Biochemist: How do you grip a surface of prolines, aliphatic side chains and exposed strand backbone, with few charges to pair? That is the problem at this site on an actinomycete YbaB/EbfC family DNA-binding protein.

The target is: MDDDVQRAARKVRDVEQAVSEHVTRSGPITGRASSPDGAVTVVATPGGPPRQISVSPAALRMGPQGLAAEIMRVADKAQRTANTRLHQTLDRVVDPRELTALGVERGQDEDDFGWQR

The starting minibinder, our first incumbent, is: GYRLPARPFTALDGRRYVATAEASPSIAADPELMRRWRRAFALIVLLWGNGPAAPARMDDEAVAEELVEQEEPDEPVEDAPEDGNLRIRIRPLN

Structure prediction before any mutation:
Amino acid sequence: MDDDVQRAARKVRDVEQAVSEHVTRSGPITGRASSPDGAVTVVATPGGPPRQISVSPAALRMGPQGLAAEIMRVADKAQRTANTRLHQTLDRVVDPRELTALGVERGQDEDDFGWQR
Amino acid sequence: GYRLPARPFTALDGRRYVATAEASPSIAADPELMRRWRRAFALIVLLWGNGPAAPARMDDEAVAEELVEQEEPDEPVEDAPEDGNLRIRIRPLN
Repeated sequence: MDDDVQRAARKVRDVEQAVSEHVTRSGPITGRASSPDGAVTVVATPGGPPRQISVSPAALRMGPQGLAAEIMRVADKAQRTANTRLHQTLDRVVDPRELTALGVERGQDEDDFGWQR
Repeated sequence: GYRLPARPFTALDGRRYVATAEASPSIAADPELMRRWRRAFALIVLLWGNGPAAPARMDDEAVAEELVEQEEPDEPVEDAPEDGNLRIRIRPLN
């Protein structure tokens, strides 16, 4: 009875530690996105403002309001990418045996081995 | 490269950040592009800052002009933006 609770608590601590170690080794998790013409590139984190914004001079021709709108759009895309990488990182640092148990739902034997569209 | 004065701000998450903006030499040599860049930088900081409290800057042009003159204390730019590009970096103040 208490063994299940303690086992769950140890797993949470192990996950937290693994995530912390990953961030220490590789730095914060970020995502990158660019506008279709490449004139605006944003590097974002899962939360907070972006870390970096790169702008080509061609983008200055949109005027300040147009540029701001484009940056917001690209930043939103970059943040979604950062969120995806956060989830992928969590999947990698979680105990593989726990992933295997959950992976029963994933259907590792099935066709769906991860390549796609 | 040319670096504009840093702009500290408080983001909507309540945390403090500082933004810095750089321009490659070819852009810095063009006064009209630099004027546009300074205006864009100010707006970008407002986008993620608590801008509603900061609009008192009705005179963005005057503020931008003063800020431009403060570029020289620059440290060596080892990581300057690629030629022809502009860059803003935002980092937490902790």

Structural biologist: The structures and binding effects here are a prediction model's presumably sensible guesses, not measurements. Every substitution is in the binder, and each mutant is built on the incumbent and compared with it.

Biochemist: Take the mutant Gly84→Leu/Arg87→Leu. Gly84 grazes target Ser56 and Pro57, and Arg87 rests against target Gln52.

Structural biologist: It is expected to reduce affinity. Leu87 still meets Gln52, but Leu84 finds no steady partner, so the added hydrophobic surface probably goes unburied.

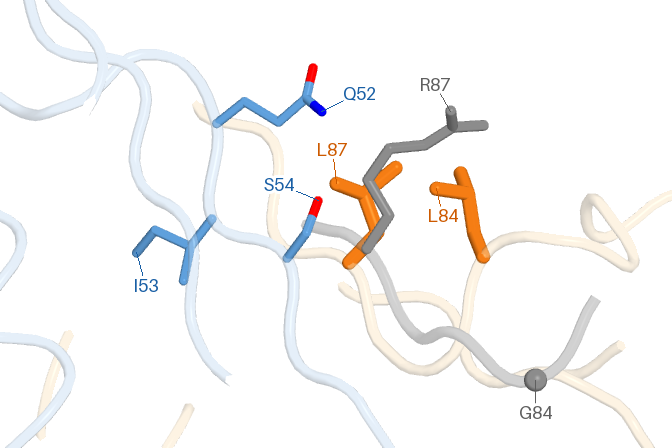
Arg87→Leu/Gly84→Leu near target Gln52, Ile53 and Ser54, with old side chains gray, new ones orange and target residues blue. These views use one predicted model apiece and draw its polar contacts as dashes; the description keeps to bonds found in a majority of the models.

Biochemist: And Ala40→Ile/Ile88→Tyr? Ala40 brushes target Leu67, while Ile88 pairs its strand backbone with target Ile53.

Structural biologist: Far inferior by the score, with no reliable placement on the target. Either larger side chain could crowd the interface.

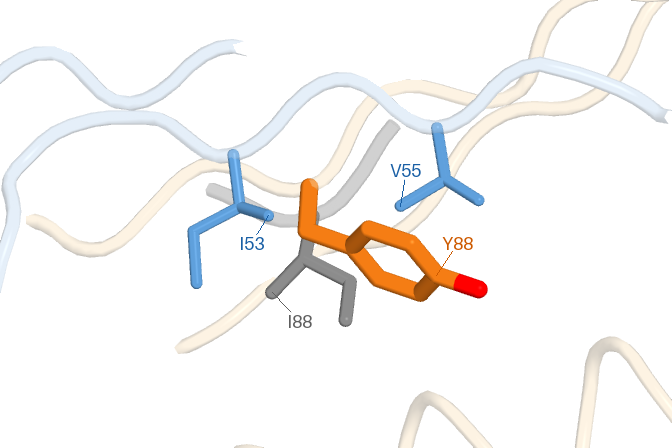
Ile88→Tyr beside target Ile53 and Val55.

Biochemist: What about Leu86→Trp/Ile88→Val? Their backbones bond to target Val55 and Ile53 respectively, and Leu86 lies against target Val55 and Leu60.

Structural biologist: Predicted affinity falls. Those contacts survive, but binder Leu33 loses target Leu60 and binder Trp37 loses target Val55. Reshaping the strand may disturb the neighbouring helix.

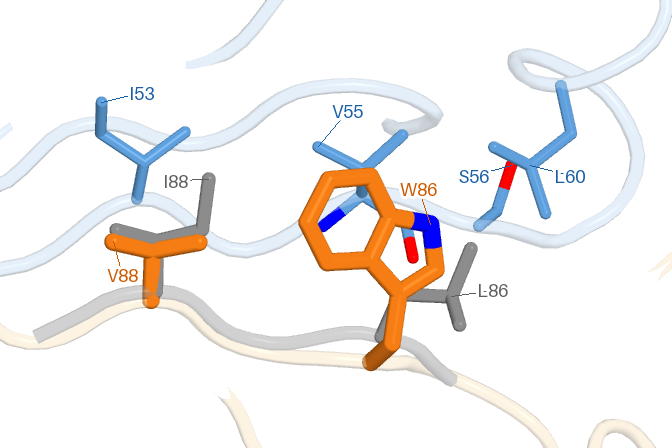
Leu86→Trp/Ile88→Val with target Ile53, Val55 and Leu60.

Biochemist: In Phe9→Trp/Asp13→Asn, the original ring covers target Pro49 and the aspartate skims target Gly48.

Structural biologist: This is inferior by the score. Trp9 keeps Pro49, but binder Ala11 and Trp48 lose it, and Trp48 also leaves target Ala75. The bigger ring may displace its neighbours.

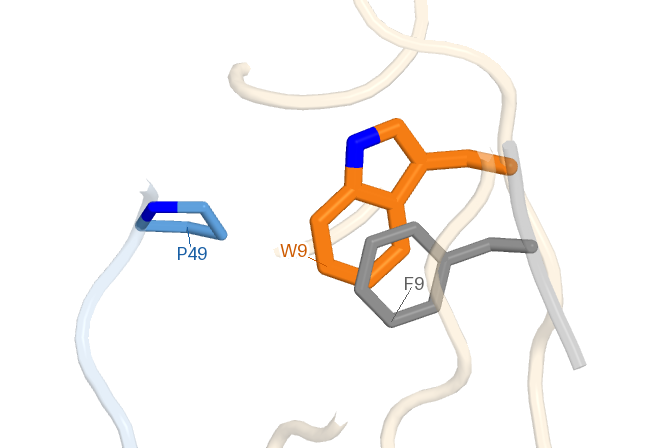
Phe9→Trp at target Pro49.

Biochemist: How does Ala40→Lys/Arg87→Gly fare, replacing residues beside target Leu67 and Gln52?

Structural biologist: Affinity is expected to drop sharply, and no convincing complex emerges. Lysine might crowd the site and bury a charge, or glycine might loosen the pairing strand.

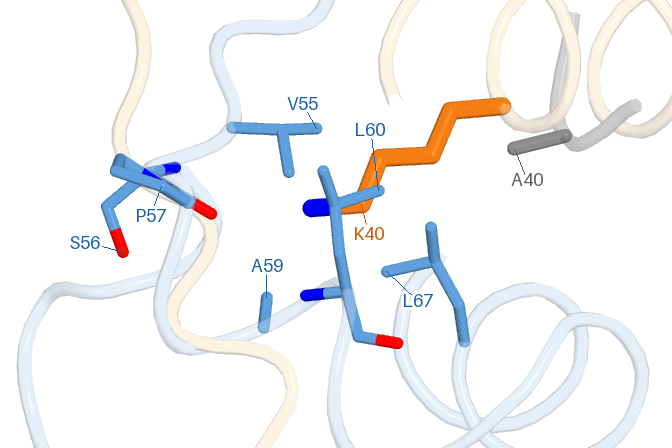
Ala40→Lys, overlaid on the incumbent's pose, near target Val55, Leu60 and Leu67.

Biochemist: Phe9→Val/Ile88→Thr alters the ring on target Pro49 and the residue paired with target Ile53.

Structural biologist: By the score it is much inferior, and its position on the target is uncertain. Both substitutions shed hydrophobic bulk, and the interface or the fold may depend on the original side chains' close fit.

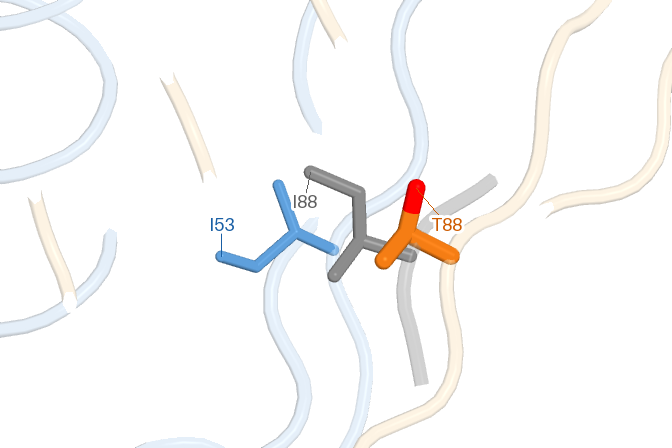
Ile88→Thr opposite target Ile53.

Biochemist: Consider Ile27→Val/Trp37→Met, at helical positions touching target Pro57 and Val55 respectively.

Structural biologist: It roughly ties, and ties leave the incumbent in place. Both new residues make only faint contact. Binder Arg36 bonds to the backbone of target Leu60 and Arg61, and binder Ile44 reaches target Ile53, perhaps compensating.

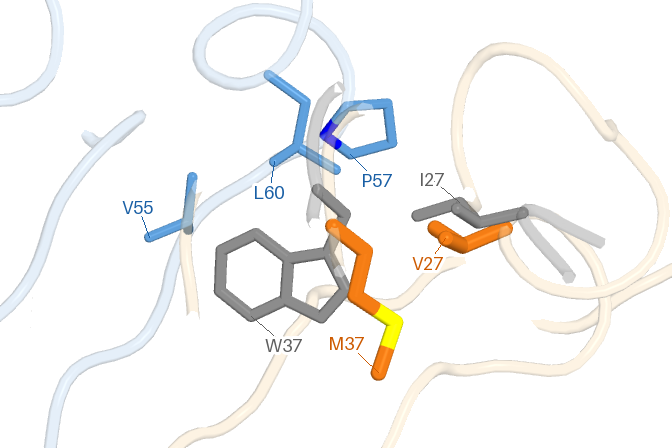
Ile27→Val/Trp37→Met near target Val55, Pro57 and Leu60.

Biochemist: What of Ile44→Val/Asp60→Leu? Ile44 meets target Ile71, while Asp60, on another binder helix, has no lasting contact.

Structural biologist: It is expected to enhance affinity and becomes the incumbent. Val44 meets target Ile53, binder Leu60 covers target Pro64, and binder Arg36 bonds to the backbone of target Leu60 and Arg61. Leucine plausibly suits proline's nonpolar ring better than a carboxylate does, though neither substitution is tested alone.

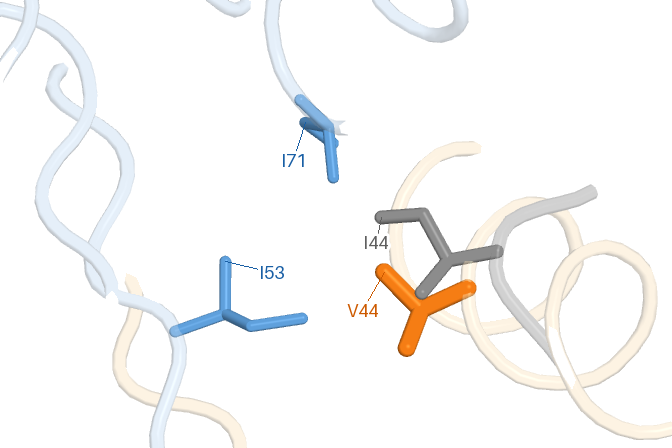
Ile44→Val with target Ile53 and Ile71.

Biochemist: And Leu33→Phe/Leu43→Gly? Leu33 sits against target Pro57 and Leu60, Leu43 against target Pro64 and Ala68.

Structural biologist: A large loss of affinity is predicted. Phe33 keeps its partners, but Gly43 hardly reaches Pro64, the binder shifts, and its Arg36 hydrogen bonds disappear. Glycine may both leave a gap and weaken the helix.

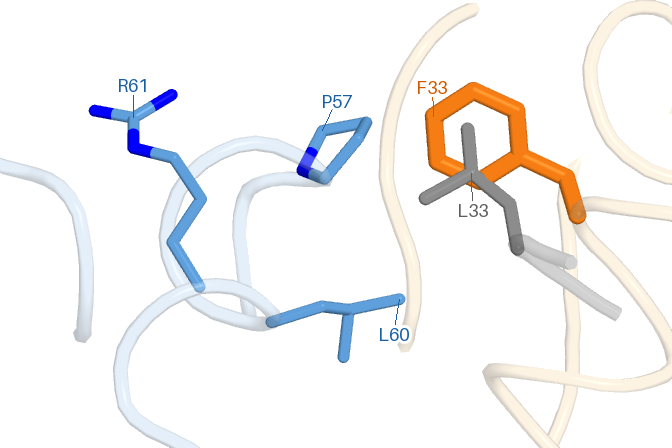
Leu33→Phe beside target Pro57, Leu60 and Arg61.

Biochemist: Gly84→Lys/Leu86→Asn changes the loop grazing target Ser56 and Pro57, and the leucine on target Val55.

Structural biologist: The score is about level. Lys84 has no stable partner, and Asn86 keeps only the backbone bond. Binder Trp37 settles against target Val55 and Leu60, possibly offsetting lost packing.

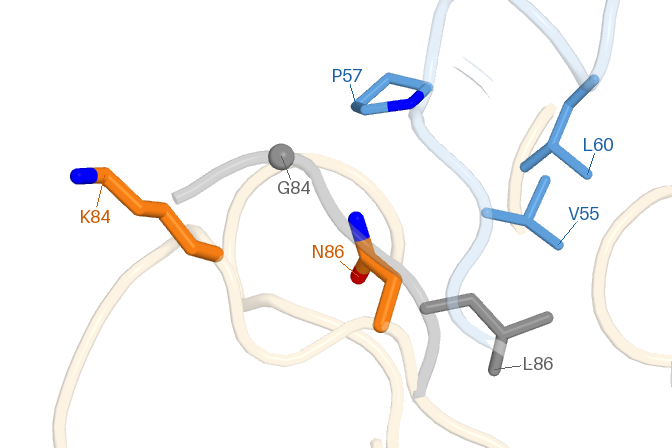
Gly84→Lys/Leu86→Asn near target Val55, Pro57 and Leu60.

Biochemist: What about Trp48→Val/Leu67→Arg? Trp48 spans target Pro49, Pro50, Ile53, Ile71, Met72 and Ala75; binder Leu67 stays clear of the interface.

Structural biologist: Expected affinity hardly moves. Val48 retains Pro50 and Met72, and Arg67 stays unengaged. Binder Phe9 and Val44 pick up target Pro49 and Ile71, perhaps covering for the missing ring.

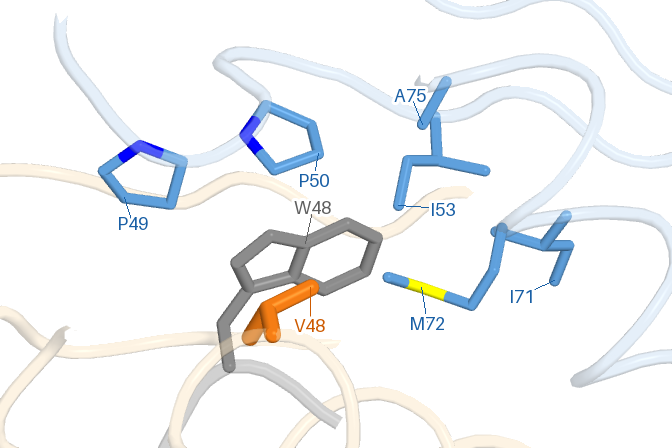
Trp48→Val among target Pro49, Pro50, Ile71 and Met72.

Biochemist: Then Leu43→Phe/Leu86→Trp? The first leucine touches target Pro64 and Ala68, the second target Val55.

Structural biologist: It is greatly inferior by the score, with no dependable binding arrangement. The aromatic rings may be too bulky for these places.

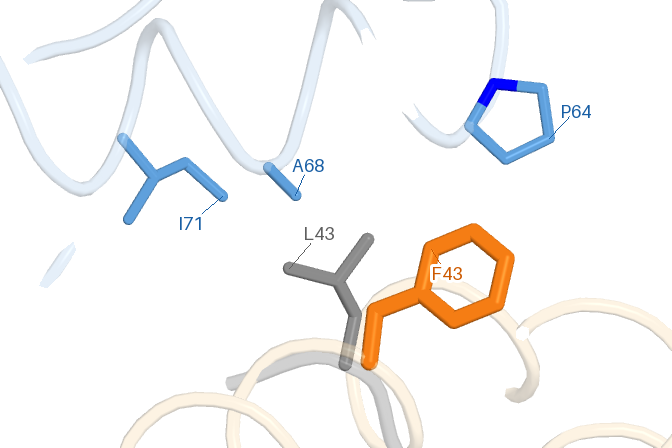
Leu43→Phe facing target Pro64, Ala68 and Ile71.

Biochemist: In Trp37→Ala/Ala64→Leu, the tryptophan only skims target Leu60 and the alanine lacks a regular partner.

Structural biologist: This mutant is superior by the score and takes over as incumbent. Ala37 still skims target Leu60, binder Leu64 meets target Pro64, and binder Pro52 reaches target Met72. Further burial of Pro64 may help, as might removing an underused ring.

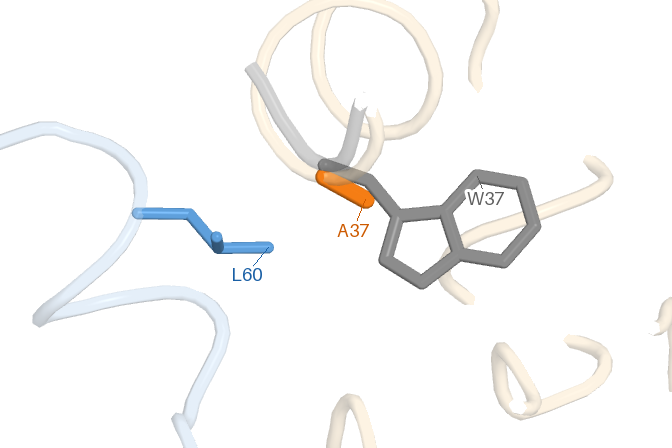
Trp37→Ala beside target Leu60.

Biochemist: And Tyr17→Trp/Asn85→Phe? Tyr17 lies on target Pro49; Asn85 hydrogen-bonds to target Ser54 and touches target Val55 and Ser56.

Structural biologist: Little change is predicted. Trp17 adds target Gly48, and Phe85 lies along the same stretch as the asparagine. Extra packing may balance the lost hydrogen bond.

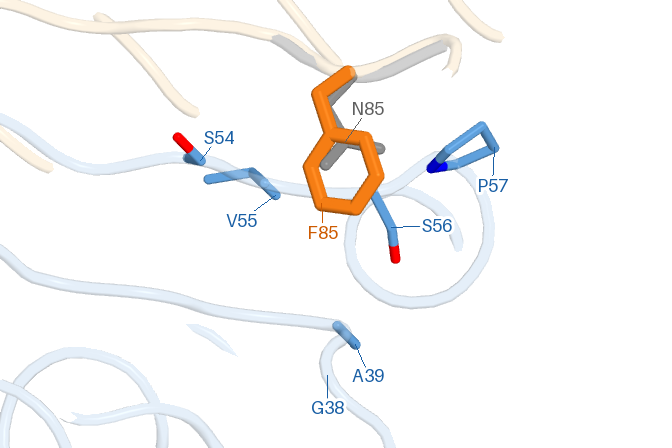
Asn85→Phe along target Ser54, Val55 and Ser56.

Biochemist: How about Leu33→Glu/Gly84→Tyr? Leu33 now contacts target Pro57, Leu60 and Arg61, and Gly84 brushes that proline.

Structural biologist: The score is essentially unchanged. Tyr84 remains peripheral, while Glu33 forms a salt bridge with target Arg61. That may repay the loss of leucine packing and of binder Arg36's hydrogen bonds.

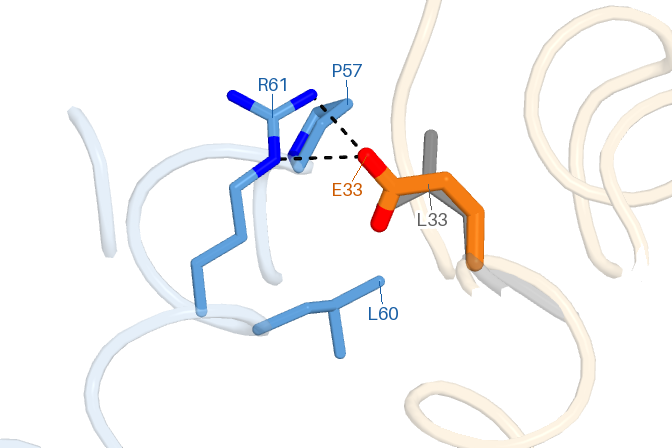
Leu33→Glu with target Pro57, Leu60 and Arg61.

Biochemist: Take Leu47→Met/Arg89→Asp. Leu47 nestles among target Ala68, Ile71 and Met72, and Arg89 grazes target Arg51 and Gln52.

Structural biologist: Expected affinity is similar, so the incumbent stays. Met47 keeps the same partners, presumably as a comparable hydrophobe. Asp89 hydrogen-bonds to Gln52 without evident net benefit.

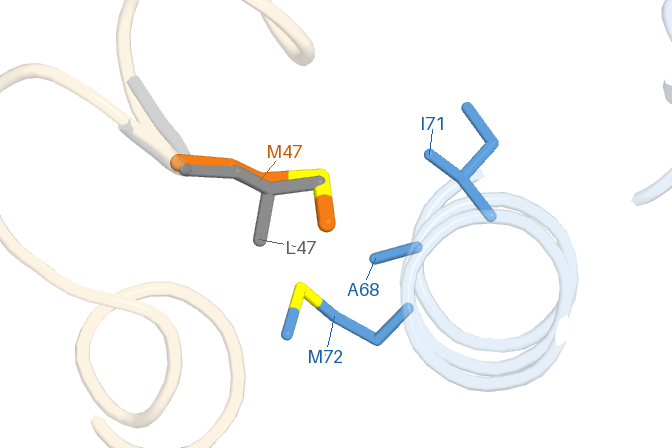
Leu47→Met against target Ala68, Ile71 and Met72.

Biochemist: Which design comes out best?

Structural biologist: The one carrying Trp37→Ala/Ile44→Val/Asp60→Leu/Ala64→Leu, far superior to the start by the score and with a confidently predicted interface.

Its sequence is: GYRLPARPFTALDGRRYVATAEASPSIAADPELMRRARRAFALVVLLWGNGPAAPARMDLEAVLEELVEQEEPDEPVEDAPEDGNLRIRIRPLN

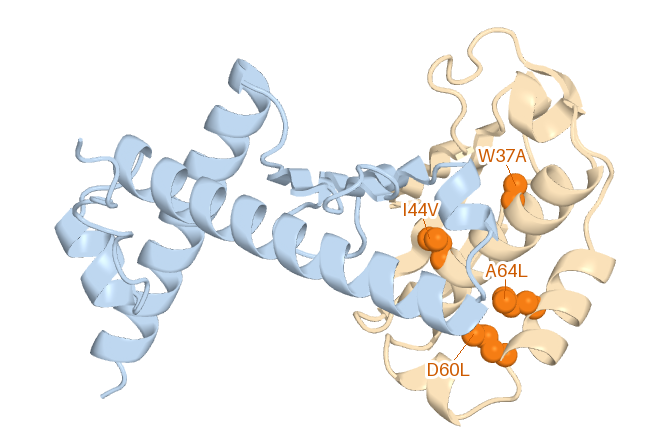
The final complex, with the target pale blue, the binder pale orange and side chains differing from the start as orange spheres.

Biochemist: So what does this target want from a binder?

Structural biologist: The predictions favor a strand whose Leu86, Ile88 and Ile90 pair backbones with target Val55, Ile53 and Arg51, surrounded by fitted hydrophobic side chains. Binder aromatics Phe9, Tyr17 and Trp48 gather around target Pro49. Aliphatic binder Leu43, Val44 and Leu47 cover the target helix and Ile53, while leucines at binder positions 60 and 64 cover target Pro64. Binder Arg36 adds hydrogen bonds to the target backbone.

Binder positions 33, 48 and 85 appear tolerant when other contacts compensate. The predictions disfavor large residues at 40, tryptophan at 86, glycine or phenylalanine at 43, and the replacements tried for Phe9, Arg87 and Ile88. Each warning rests on paired substitutions, so blame for any one remains an inference.